Side-chain replacements in a nanobody against a Microbacterium DUF559 protein

The target is a DUF559 domain-containing protein from Microbacterium, possibly a single domain of it: MPKRRACPCPELDLEVLDGQGRRLGISEFVYREYRVVVEVEGDHHRTERTQWNRDIEKYHAYAEAGIEVVRLTSKHIRGRHPTAVEIVRAALHRHGWNG

The starting binder is a 125-residue nanobody: EVQLVESGGGLVQPGGSLRLSCAASGFTSGGFIAAWFRQAPGKEREGVSGIIEFLGFQYYADSVKGRFTISSDNAKNTVYLQMNSLRPEDTAVYYCARRDIYSSATISVSGWDYWGKGTLVTVSS

Computed backbone of the complex, before any changes:
Amino acid sequence: MPKRRACPCPELDLEVLDGQGRRLGISEFVYREYRVVVEVEGDHHRTERTQWNRDIEKYHAYAEAGIEVVRLTSKHIRGRHPTAVEIVRAALHRHGWNG
Amino acid sequence: EVQLVESGGGLVQPGGSLRLSCAASGFTSGGFIAAWFRQAPGKEREGVSGIIEFLGFQYYADSVKGRFTISSDNAKNTVYLQMNSLRPEDTAVYYCARRDIYSSATISVSGWDYWGKGTLVTVSS
């Protein structure tokens, strides 16, 4: 069988900056060179509402800085046919990654 | 209760091979970040190899690249480190670690949440 395709190494738990060095937020999986961030969504209902609002504001700031946020859920990561690698690779290709 | 248990350490001659296992219990299968660390006497703990399973990414310290291979078996919830062409400088206690991919908000920047007790590897003629 052919080997599963892979993503390149992200930076972990990295402070995300705009083009002027201003702090926009912290994200768990950052492809700084390609201006792509990967966020994994949890299932916690109560903290989800507060965190969801903060996440929306963060993602708006990222978008204004030209940074694409790829949001993954458990189905993308652990489903019958996990698609996380394909989704992340597609985002990286949109941002100039050649792998 | 979550637990990581390493096994497979031992005494081996230079040039030999060992396979370490890290069996996880209490963790969801698949979708994990795991790594192997090692600590030789009198030295700081150092990263050896790691896997970001849901991205299909594996990394290796330069000192082990080409000799060690990290892999996983999700059905057994186990991560492996195949160590070939062992050298005396590989002598250390080897630890596996995992971190949670669902940590809300603030993952610590130091960031390994779960550790095994370690397994000793001795490479000596």
């Amino acid at each position: 069988m052919p080997k599963r395709r892979a993503c390149p190494c992200p930076e972990l738990d990295l402070e995300v900056l705009d083009g002027q060095g201003r702090r926009l937020g912290i994200s768990e999986f950052v492809y700084r060179e390609y201006r792509v961030v990967v966020e994994v969504e949890g299932d916690h209902h109560r903290t989800e509402r507060t965190q969801w609002n903060r996440d929306i504001e963060k993602y708006h700031a990222y978008a204004e800085a030209g940074i694409e946020v790829v949001r993954l859920t458990s189905k993308h990561i652990r489903g019958r046919h996990p698609t996380a690698v394909e989704i992340v690779r597609a985002a990286l290709h949109r941002h100039g990654w050649n792998g | 209760e979550v637990q990581l248990v390493e096994s497979g350490g031992g005494l081996v001659q230079p040039g030999g091979s060992l396979r370490l296992s890290c069996a996880a219990s209490g963790f969801t299968s698949g979708g994990f970040i795991a790594a192997w660390f090692r600590q030789a006497p009198g030295k700081e703990r150092e990263g050896v190899s790691g896997i970001i399973e849901f991205l299909g990414f594996q990394y290796y310290a330069d000192s082990v690249k080409g000799r060690f291979t990290i892999s996983s078996d999700n059905a057994k919830n186990t991560v492996y480190l195949q160590m070939n062409s062992l050298r005396p400088e590989d002598t250390a206690v080897y630890y596996c670690a995992r971190r949670d991919i669902y940590s809300s908000a603030t993952i610590s920047v130091s960031g390994w949440d779960y550790w095994g007790k370690g397994t000793l590897v001795t490479v000596s003629s």

Residues are numbered sequentially along each chain, without an antibody numbering scheme. Every structure here is a prediction, and every outcome comes from scoring the predicted interface rather than from a measurement.

Let us begin with the site. The target presents a hydrophobic patch made of strand residues Phe29, Val40 and Leu72 and helix residue Ile77. Around it lie a loop running through Cys7, Pro8, Cys9 and Pro10, the acidic Asp13 and Glu28, and the basic Arg78. The nanobody starts with CDR1 along Arg78, CDR2 across the patch and the cysteine loop, and CDR3 reaching from the acidic residues to Arg78. We compare each candidate with the working design, the best one so far.

1. We start with p.Gly31His and p.Leu55Met. The binder's Gly31 makes a backbone hydrogen bond to target Arg78, while its Leu55 pairs backbones with target Cys7 and rests against Cys7, Pro10 and Val88. Predicted affinity decreases, and we keep the starting design. The model cannot place this candidate reliably. Histidine may crowd a spot suited to glycine, or flexible methionine may fit less snugly than leucine; we cannot tell which.

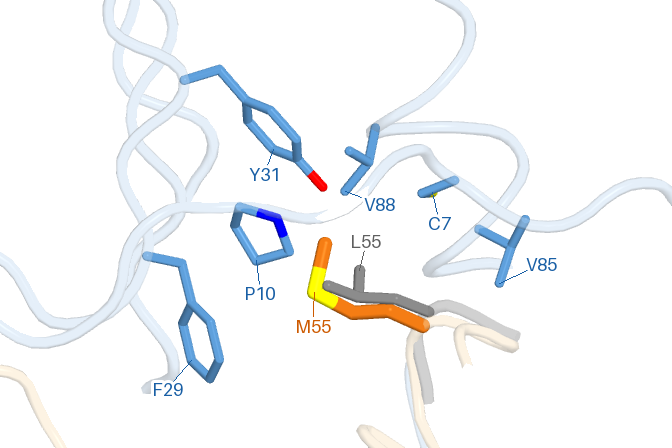
Position 55 in p.Leu55Met, with the old side chain gray, the new one orange, and target residues including Cys7, Pro10 and Val88 blue. Each close-up shows one of several predicted models, with close polar atoms joined by dashes; the text counts only contacts that most of the models share.

2. Next is p.Thr28Val in CDR1, where the threonine lies against target Arg78. The replacement is predicted to be harmless but brings no advantage, so it is not kept. Valine touches the same arginine. The two side chains have nearly the same shape, which suggests that the hydroxyl contributes little here.

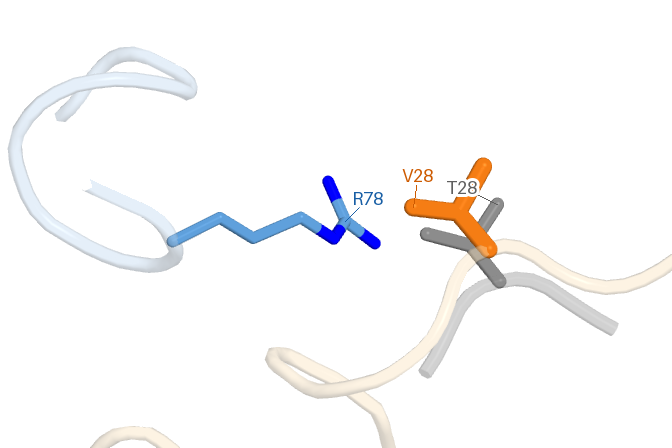
The replacement p.Thr28Val beside target Arg78.

3. In CDR3 we try p.Tyr102Pro. The tyrosine contacts target Val40, Glu41, Gly42 and Arg78, and hydrogen-bonds to that arginine. The modelled interface improves, and this becomes the working design. Proline retains Val40 and Gly42, and its neighbours gain contacts: binder Arg99 meets target Glu28, while binder Ile101 meets target Phe29 and makes a backbone hydrogen bond to Arg78. A compact ring that restricts the backbone probably lets the loop settle more closely.

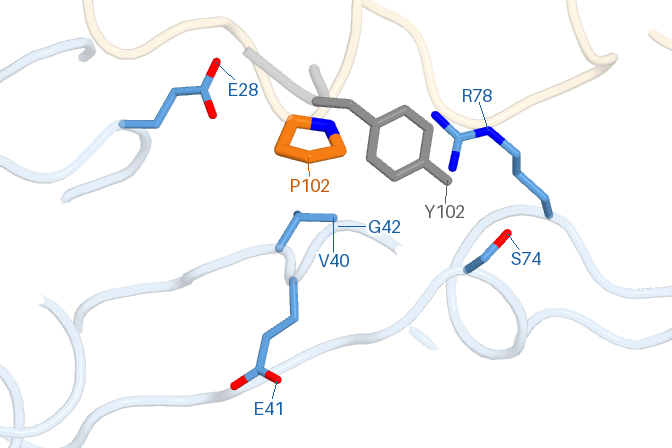
The replacement p.Tyr102Pro with target Val40, Glu41, Gly42 and Arg78.

4. Now consider p.Phe54Glu with p.Asp100Lys. The binder's Phe54 sits among target Phe29, Val40, Leu72 and Ile77, whereas its Asp100 has no consistent partner. Computed binding goes down sharply, no dependable binding geometry emerges, and the pair is dropped. Burying a carboxylate among hydrophobic residues is a likely cost, although the charge reversal at position 100 could also disturb CDR3.

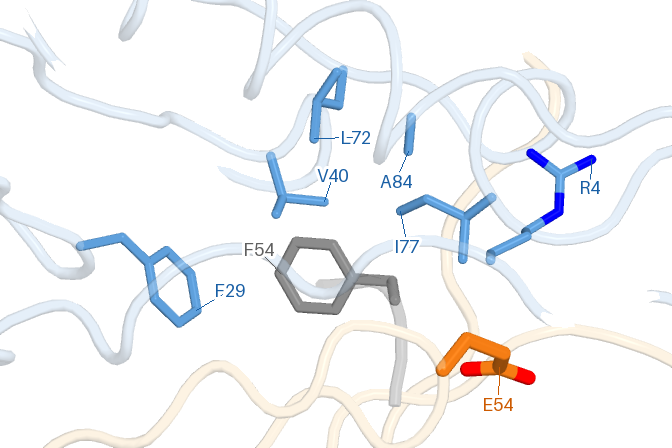
The replacement p.Phe54Glu amid target Phe29, Val40, Leu72 and Ile77.

5. This candidate combines p.Gly30Ala and p.Phe57Tyr. Binder Gly30 hydrogen-bonds through its backbone to target Arg78, and binder Phe57 leans on target Pro8 and Cys9. Predicted affinity is about the same, so the working design stands. Alanine keeps the hydrogen bond and adds target Ser74, while tyrosine holds Cys9 but not Pro8. Elsewhere, binder Ser29 bonds to Arg78 as Gly31 and Ile101 let go of it, binder Ile33 gains target Leu12, and binder Arg99 loses its packing against Glu28. These exchanges seem to cancel.

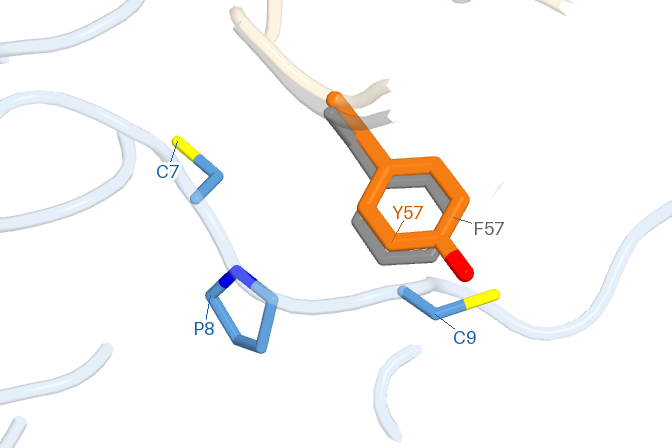
The replacement p.Phe57Tyr next to target Cys7, Pro8 and Cys9.

6. We return to CDR3 for p.Ile101Ala and p.Ile107Asn. The binder's Ile101 contacts target Phe29 and Val40, with its backbone bonded to Arg78; its Ile107 only grazes target Asp13. The pair is predicted to be very harmful and is set aside. With no trustworthy model of the complex, we can only infer a cause: alanine would leave part of the hydrophobic patch uncovered, though the asparagine may contribute too.

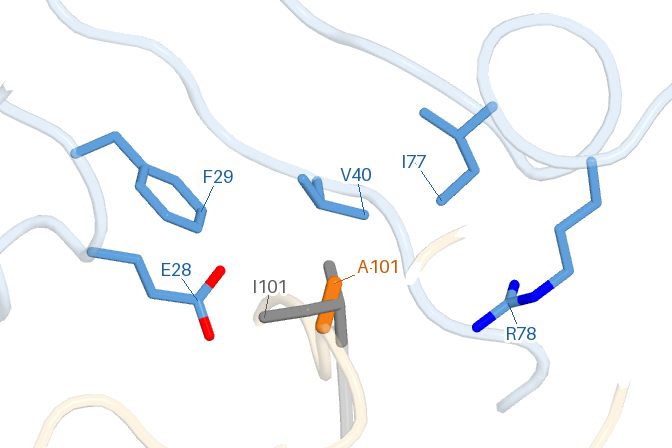
The replacement p.Ile101Ala near target Phe29, Val40 and Arg78.

7. Here we have p.Gly30Val and p.Ser110Tyr. Binder Gly30 offers its backbone hydrogen bond to target Arg78, and binder Ser110 makes no lasting contact. Computed binding goes up, and both replacements enter the working design. Valine reaches target Val40, Ser74 and Ile77, and binder Ile52 gains target Phe29. Binder Gly31 and Ile101 lose their bonds to Arg78, and Arg99 its packing against Glu28. Extending the hydrophobic contact plausibly outweighs those losses, but the tyrosine, which finds no steady partner, could help indirectly.

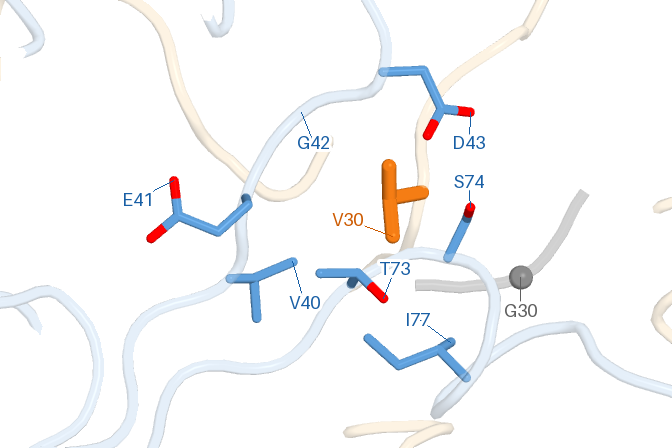
The replacement p.Gly30Val, with the earlier binder superimposed on the new pose, near target Val40, Ser74 and Ile77.

8. The replacement p.Ile33Leu changes a CDR1 residue that touches target Phe29. The modelled interface is essentially as good as before, and we stay with isoleucine. Leucine meets the same ring, and binder Ser29 picks up a backbone hydrogen bond to target Arg78. Either branching pattern apparently serves at this position.

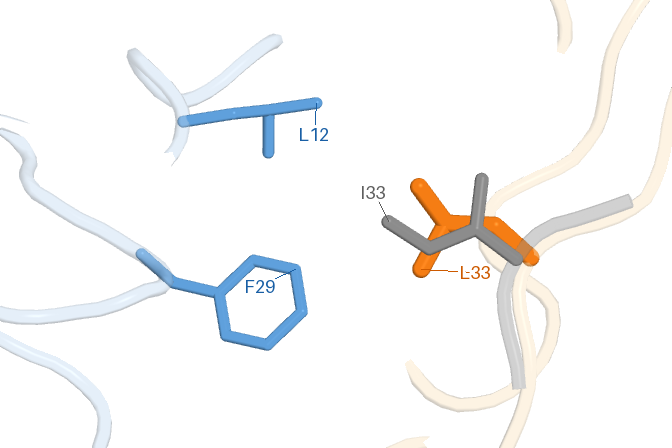
The replacement p.Ile33Leu with target Leu12 and Phe29.

9. We pair p.Phe54Leu with p.Arg99His. Binder Phe54 occupies the patch formed by target Phe29, Val40, Leu72 and Ile77, and binder Arg99 forms salt bridges with target Asp13 and Glu28. Predicted affinity decreases greatly, so neither is kept. The nanobody's placement becomes uncertain. Leucine has less surface than phenylalanine, and histidine is shorter than arginine and usually uncharged, so either could be responsible.

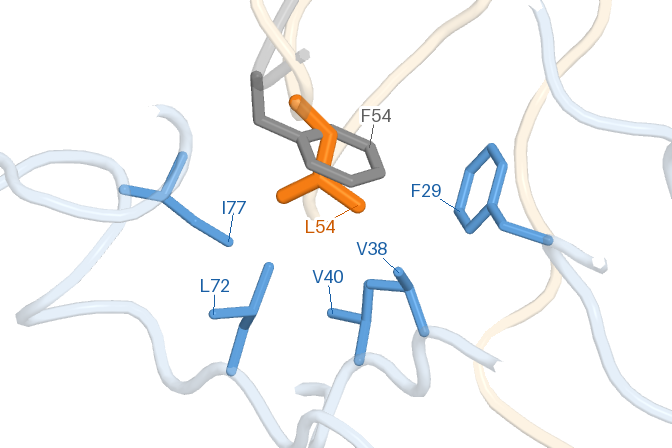
The replacement p.Phe54Leu among target Phe29, Val40, Leu72 and Ile77.

10. Next come p.Phe57Ala and p.Val109Arg. The binder's Phe57 covers target Pro8 and Cys9, and its Val109 brushes target Asp13. Together they are predicted to be helpful, and we carry both forward. Alanine still touches Cys9, and binder Tyr59 now reaches target Cys9 and Leu12. Binder Val30 loses target Val40, and binder Ser103 loses a backbone hydrogen bond to target Glu28. Removing the ring may make room for Tyr59. Arginine has no stable contact, though a longer-range attraction to the acidic residues is possible.

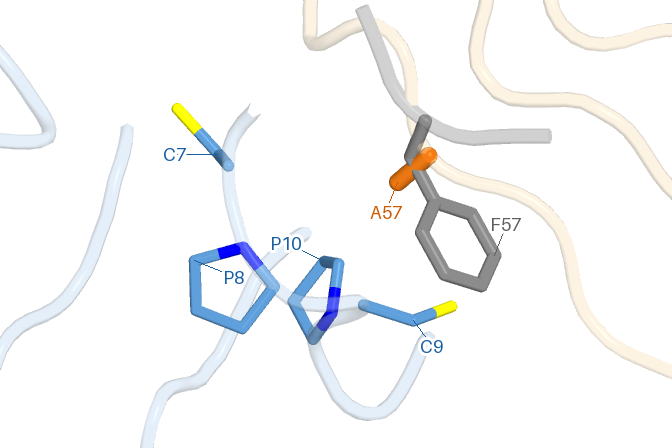
The replacement p.Phe57Ala beside the target loop from Cys7 to Pro10.

11. Within CDR2 we combine p.Phe54Leu and p.Leu55Glu. Binder Phe54 lies on the hydrophobic patch, and binder Leu55 contacts target Cys7, Pro10 and Val88 while pairing backbones with Cys7. The modelled interface deteriorates severely, and the candidate is discarded. No convincing arrangement of the two proteins is found. Shrinking one hydrophobic side chain and putting a charge on its neighbour probably undermines the loop's grip, in proportions we cannot separate.

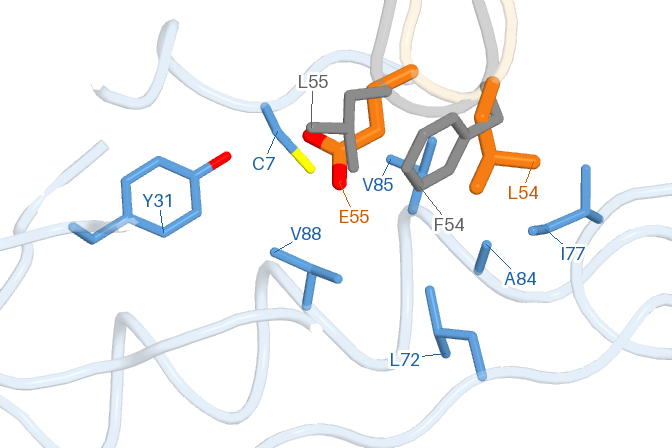
The replacements p.Leu55Glu and p.Phe54Leu, laid onto the earlier design's pose, with target Cys7, Leu72, Ile77 and Val88.

12. What about p.Tyr59Val? This binder tyrosine rests on target Cys9 and Leu12. Computed binding goes down, and tyrosine stays. Valine hardly reaches Cys9 and misses Leu12, while binder Pro102 loses target Val40. The shorter side chain seems unable to span the distance to the target's loop.

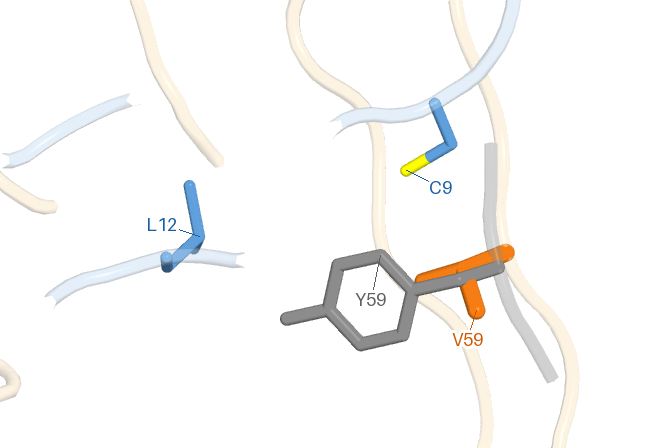
The replacement p.Tyr59Val opposite target Cys9 and Leu12.

13. Now we make p.Arg99Asn alone. The binder's arginine forms salt bridges with target Asp13 and Glu28 and also lies against Glu28. The replacement is predicted to be strongly harmful, so we retain arginine. Asparagine finds no regular partner, the nanobody shifts on the target, and binder Tyr59 loses target Leu12. A long, positive side chain appears to anchor the binder at this acidic pair, which would also fit the result with histidine in candidate 9.

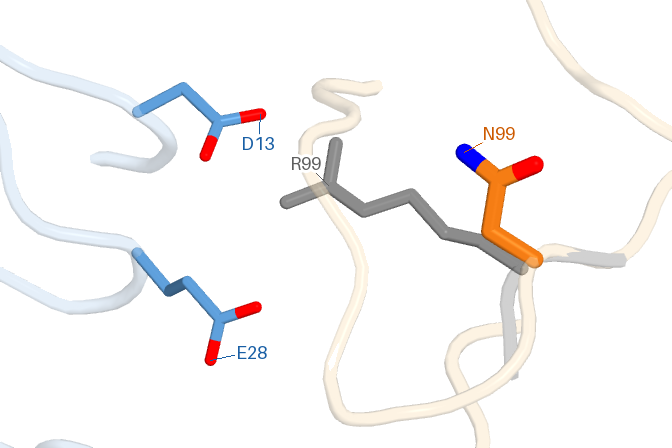
The replacement p.Arg99Asn facing target Asp13 and Glu28.

14. With p.Tyr59Leu we revisit the binder tyrosine that contacts target Cys9 and Leu12. Predicted affinity decreases, leaving the working design as it is. Leucine keeps Cys9 but not Leu12. Taken with valine, this suggests that an aliphatic side chain cannot match the reach or flat surface of the aromatic ring.

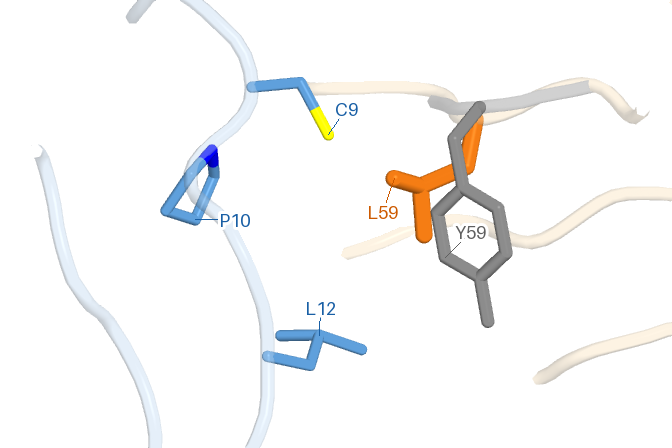
The replacement p.Tyr59Leu near target Cys9, Pro10 and Leu12.

15. This candidate joins p.Phe54Ile to p.Tyr59Leu. Binder Phe54 touches target Phe29, Val40, Leu72 and Ile77, and binder Tyr59 touches target Cys9 and Leu12. The modelled interface deteriorates, and we keep both aromatic residues. Isoleucine holds only Phe29 and Ile77, Leu59 holds only Cys9, and binder Leu55 gains target Phe29. Isoleucine seems to cover the patch incompletely, but p.Tyr59Leu is predicted to be harmful by itself, so the cost at position 54 remains unclear.

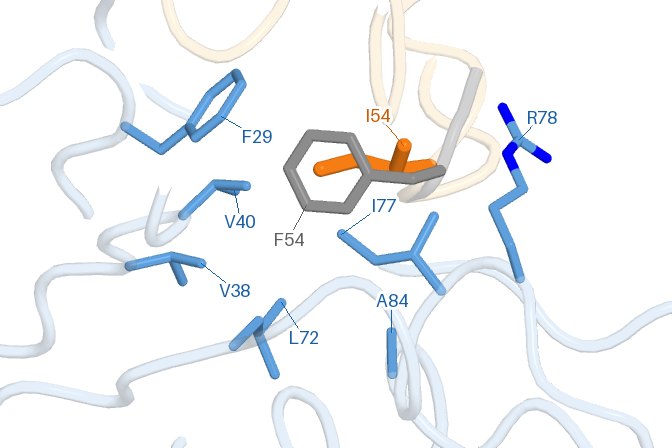
The replacement p.Phe54Ile with target Phe29, Val40, Leu72 and Ile77.

16. Consider p.Val30Trp with p.Ala57Leu. Binder Val30 contacts target Ser74 and Ile77 and bonds through its backbone to Arg78; binder Ala57 touches target Cys9. Computed binding goes down steeply, and the pair is rejected. Tryptophan spreads over target Val40, Thr73, Ser74, Ile77 and Arg78 without that hydrogen bond. Leucine keeps Cys9, and binder Tyr59 loses target Leu12. The added bulk may prevent close seating, although the contacts alone do not explain so large a drop.

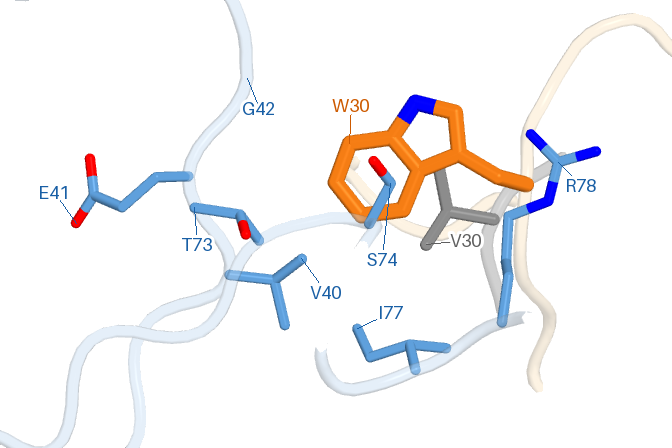
The replacement p.Val30Trp among target Val40, Thr73, Ser74, Ile77 and Arg78.

17. We turn to p.Leu55Val and p.Pro102Ile. Binder Leu55 pairs backbones with target Cys7 and contacts Cys7, Pro10 and Val88, while binder Pro102 lies along target Val40, Glu41 and Gly42. Predicted affinity decreases by a wide margin, and neither replacement is adopted. Valine retains only Val88, losing the backbone pairing. Isoleucine just skims target Glu28 and Val40, and binder Tyr59 loses target Leu12. Valine is probably too short, and isoleucine lacks proline's backbone constraint, so both loops may suffer.

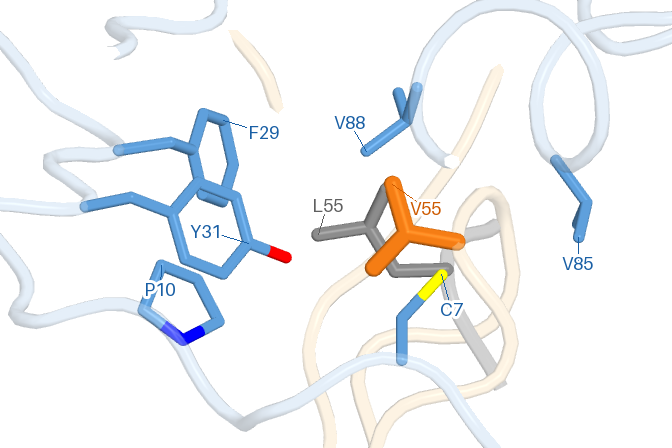
The replacement p.Leu55Val with target Cys7, Pro10 and Val88.

18. The replacement p.Ile107Thr alters a CDR3 residue that currently has no persistent contact with the target. It is predicted to be helpful and joins the working design. Threonine has no steady partner either; binder Val30 regains target Val40, and binder Tyr59 loses target Leu12. A more polar residue may suit this position or adjust the loop, but the contacts offer no clear explanation.

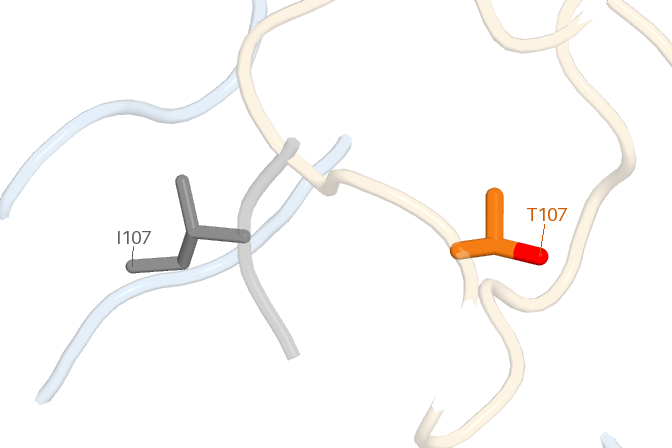
The replacement p.Ile107Thr, with the earlier binder superimposed on the new pose and no target residue close enough to draw.

Candidate 18 is the best design overall, with a confidently modelled interface and predicted binding far better than at the start. It carries p.Gly30Val, p.Phe57Ala, p.Tyr102Pro, p.Ile107Thr, p.Val109Arg and p.Ser110Tyr.

Its sequence is: EVQLVESGGGLVQPGGSLRLSCAASGFTSVGFIAAWFRQAPGKEREGVSGIIEFLGAQYYADSVKGRFTISSDNAKNTVYLQMNSLRPEDTAVYYCARRDIPSSATTSRYGWDYWGKGTLVTVSS

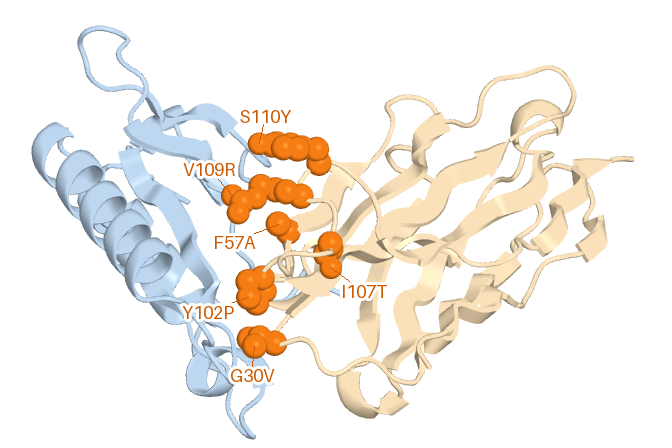
The whole final complex, with the target pale blue, the binder pale orange, and side chains that differ from the start as orange spheres.

So what does this target want? The predictions favor close hydrophobic cover of its Phe29, Val40, Leu72 and Ile77, with binder Phe54 in the middle and Val30, Ile33, Ile52 and Ile101 around it. They favor leucine at binder position 55, pairing backbones with target Cys7 and reaching Pro10 and Val88. In CDR3 they favor a long positive residue, Arg99, at target Asp13 and Glu28, and a compact, rigid Pro102 along target Val40 to Gly42; binder Ser103 adds a hydrogen bond to Glu28. Near target Cys9 they favor a small binder residue at 57 and tyrosine at 59, although that tyrosine is not a firm contact in the final model.

The predictions argue against a short, neutral residue at binder position 99 and against valine or leucine at 59. More tentatively, because these replacements came in pairs, they discourage charged or smaller residues at 54 and 55, trimming Ile101, and a bulky ring at 30. Individual hydrogen bonds to target Arg78 appear expendable, and extra contacts do not guarantee better predicted binding.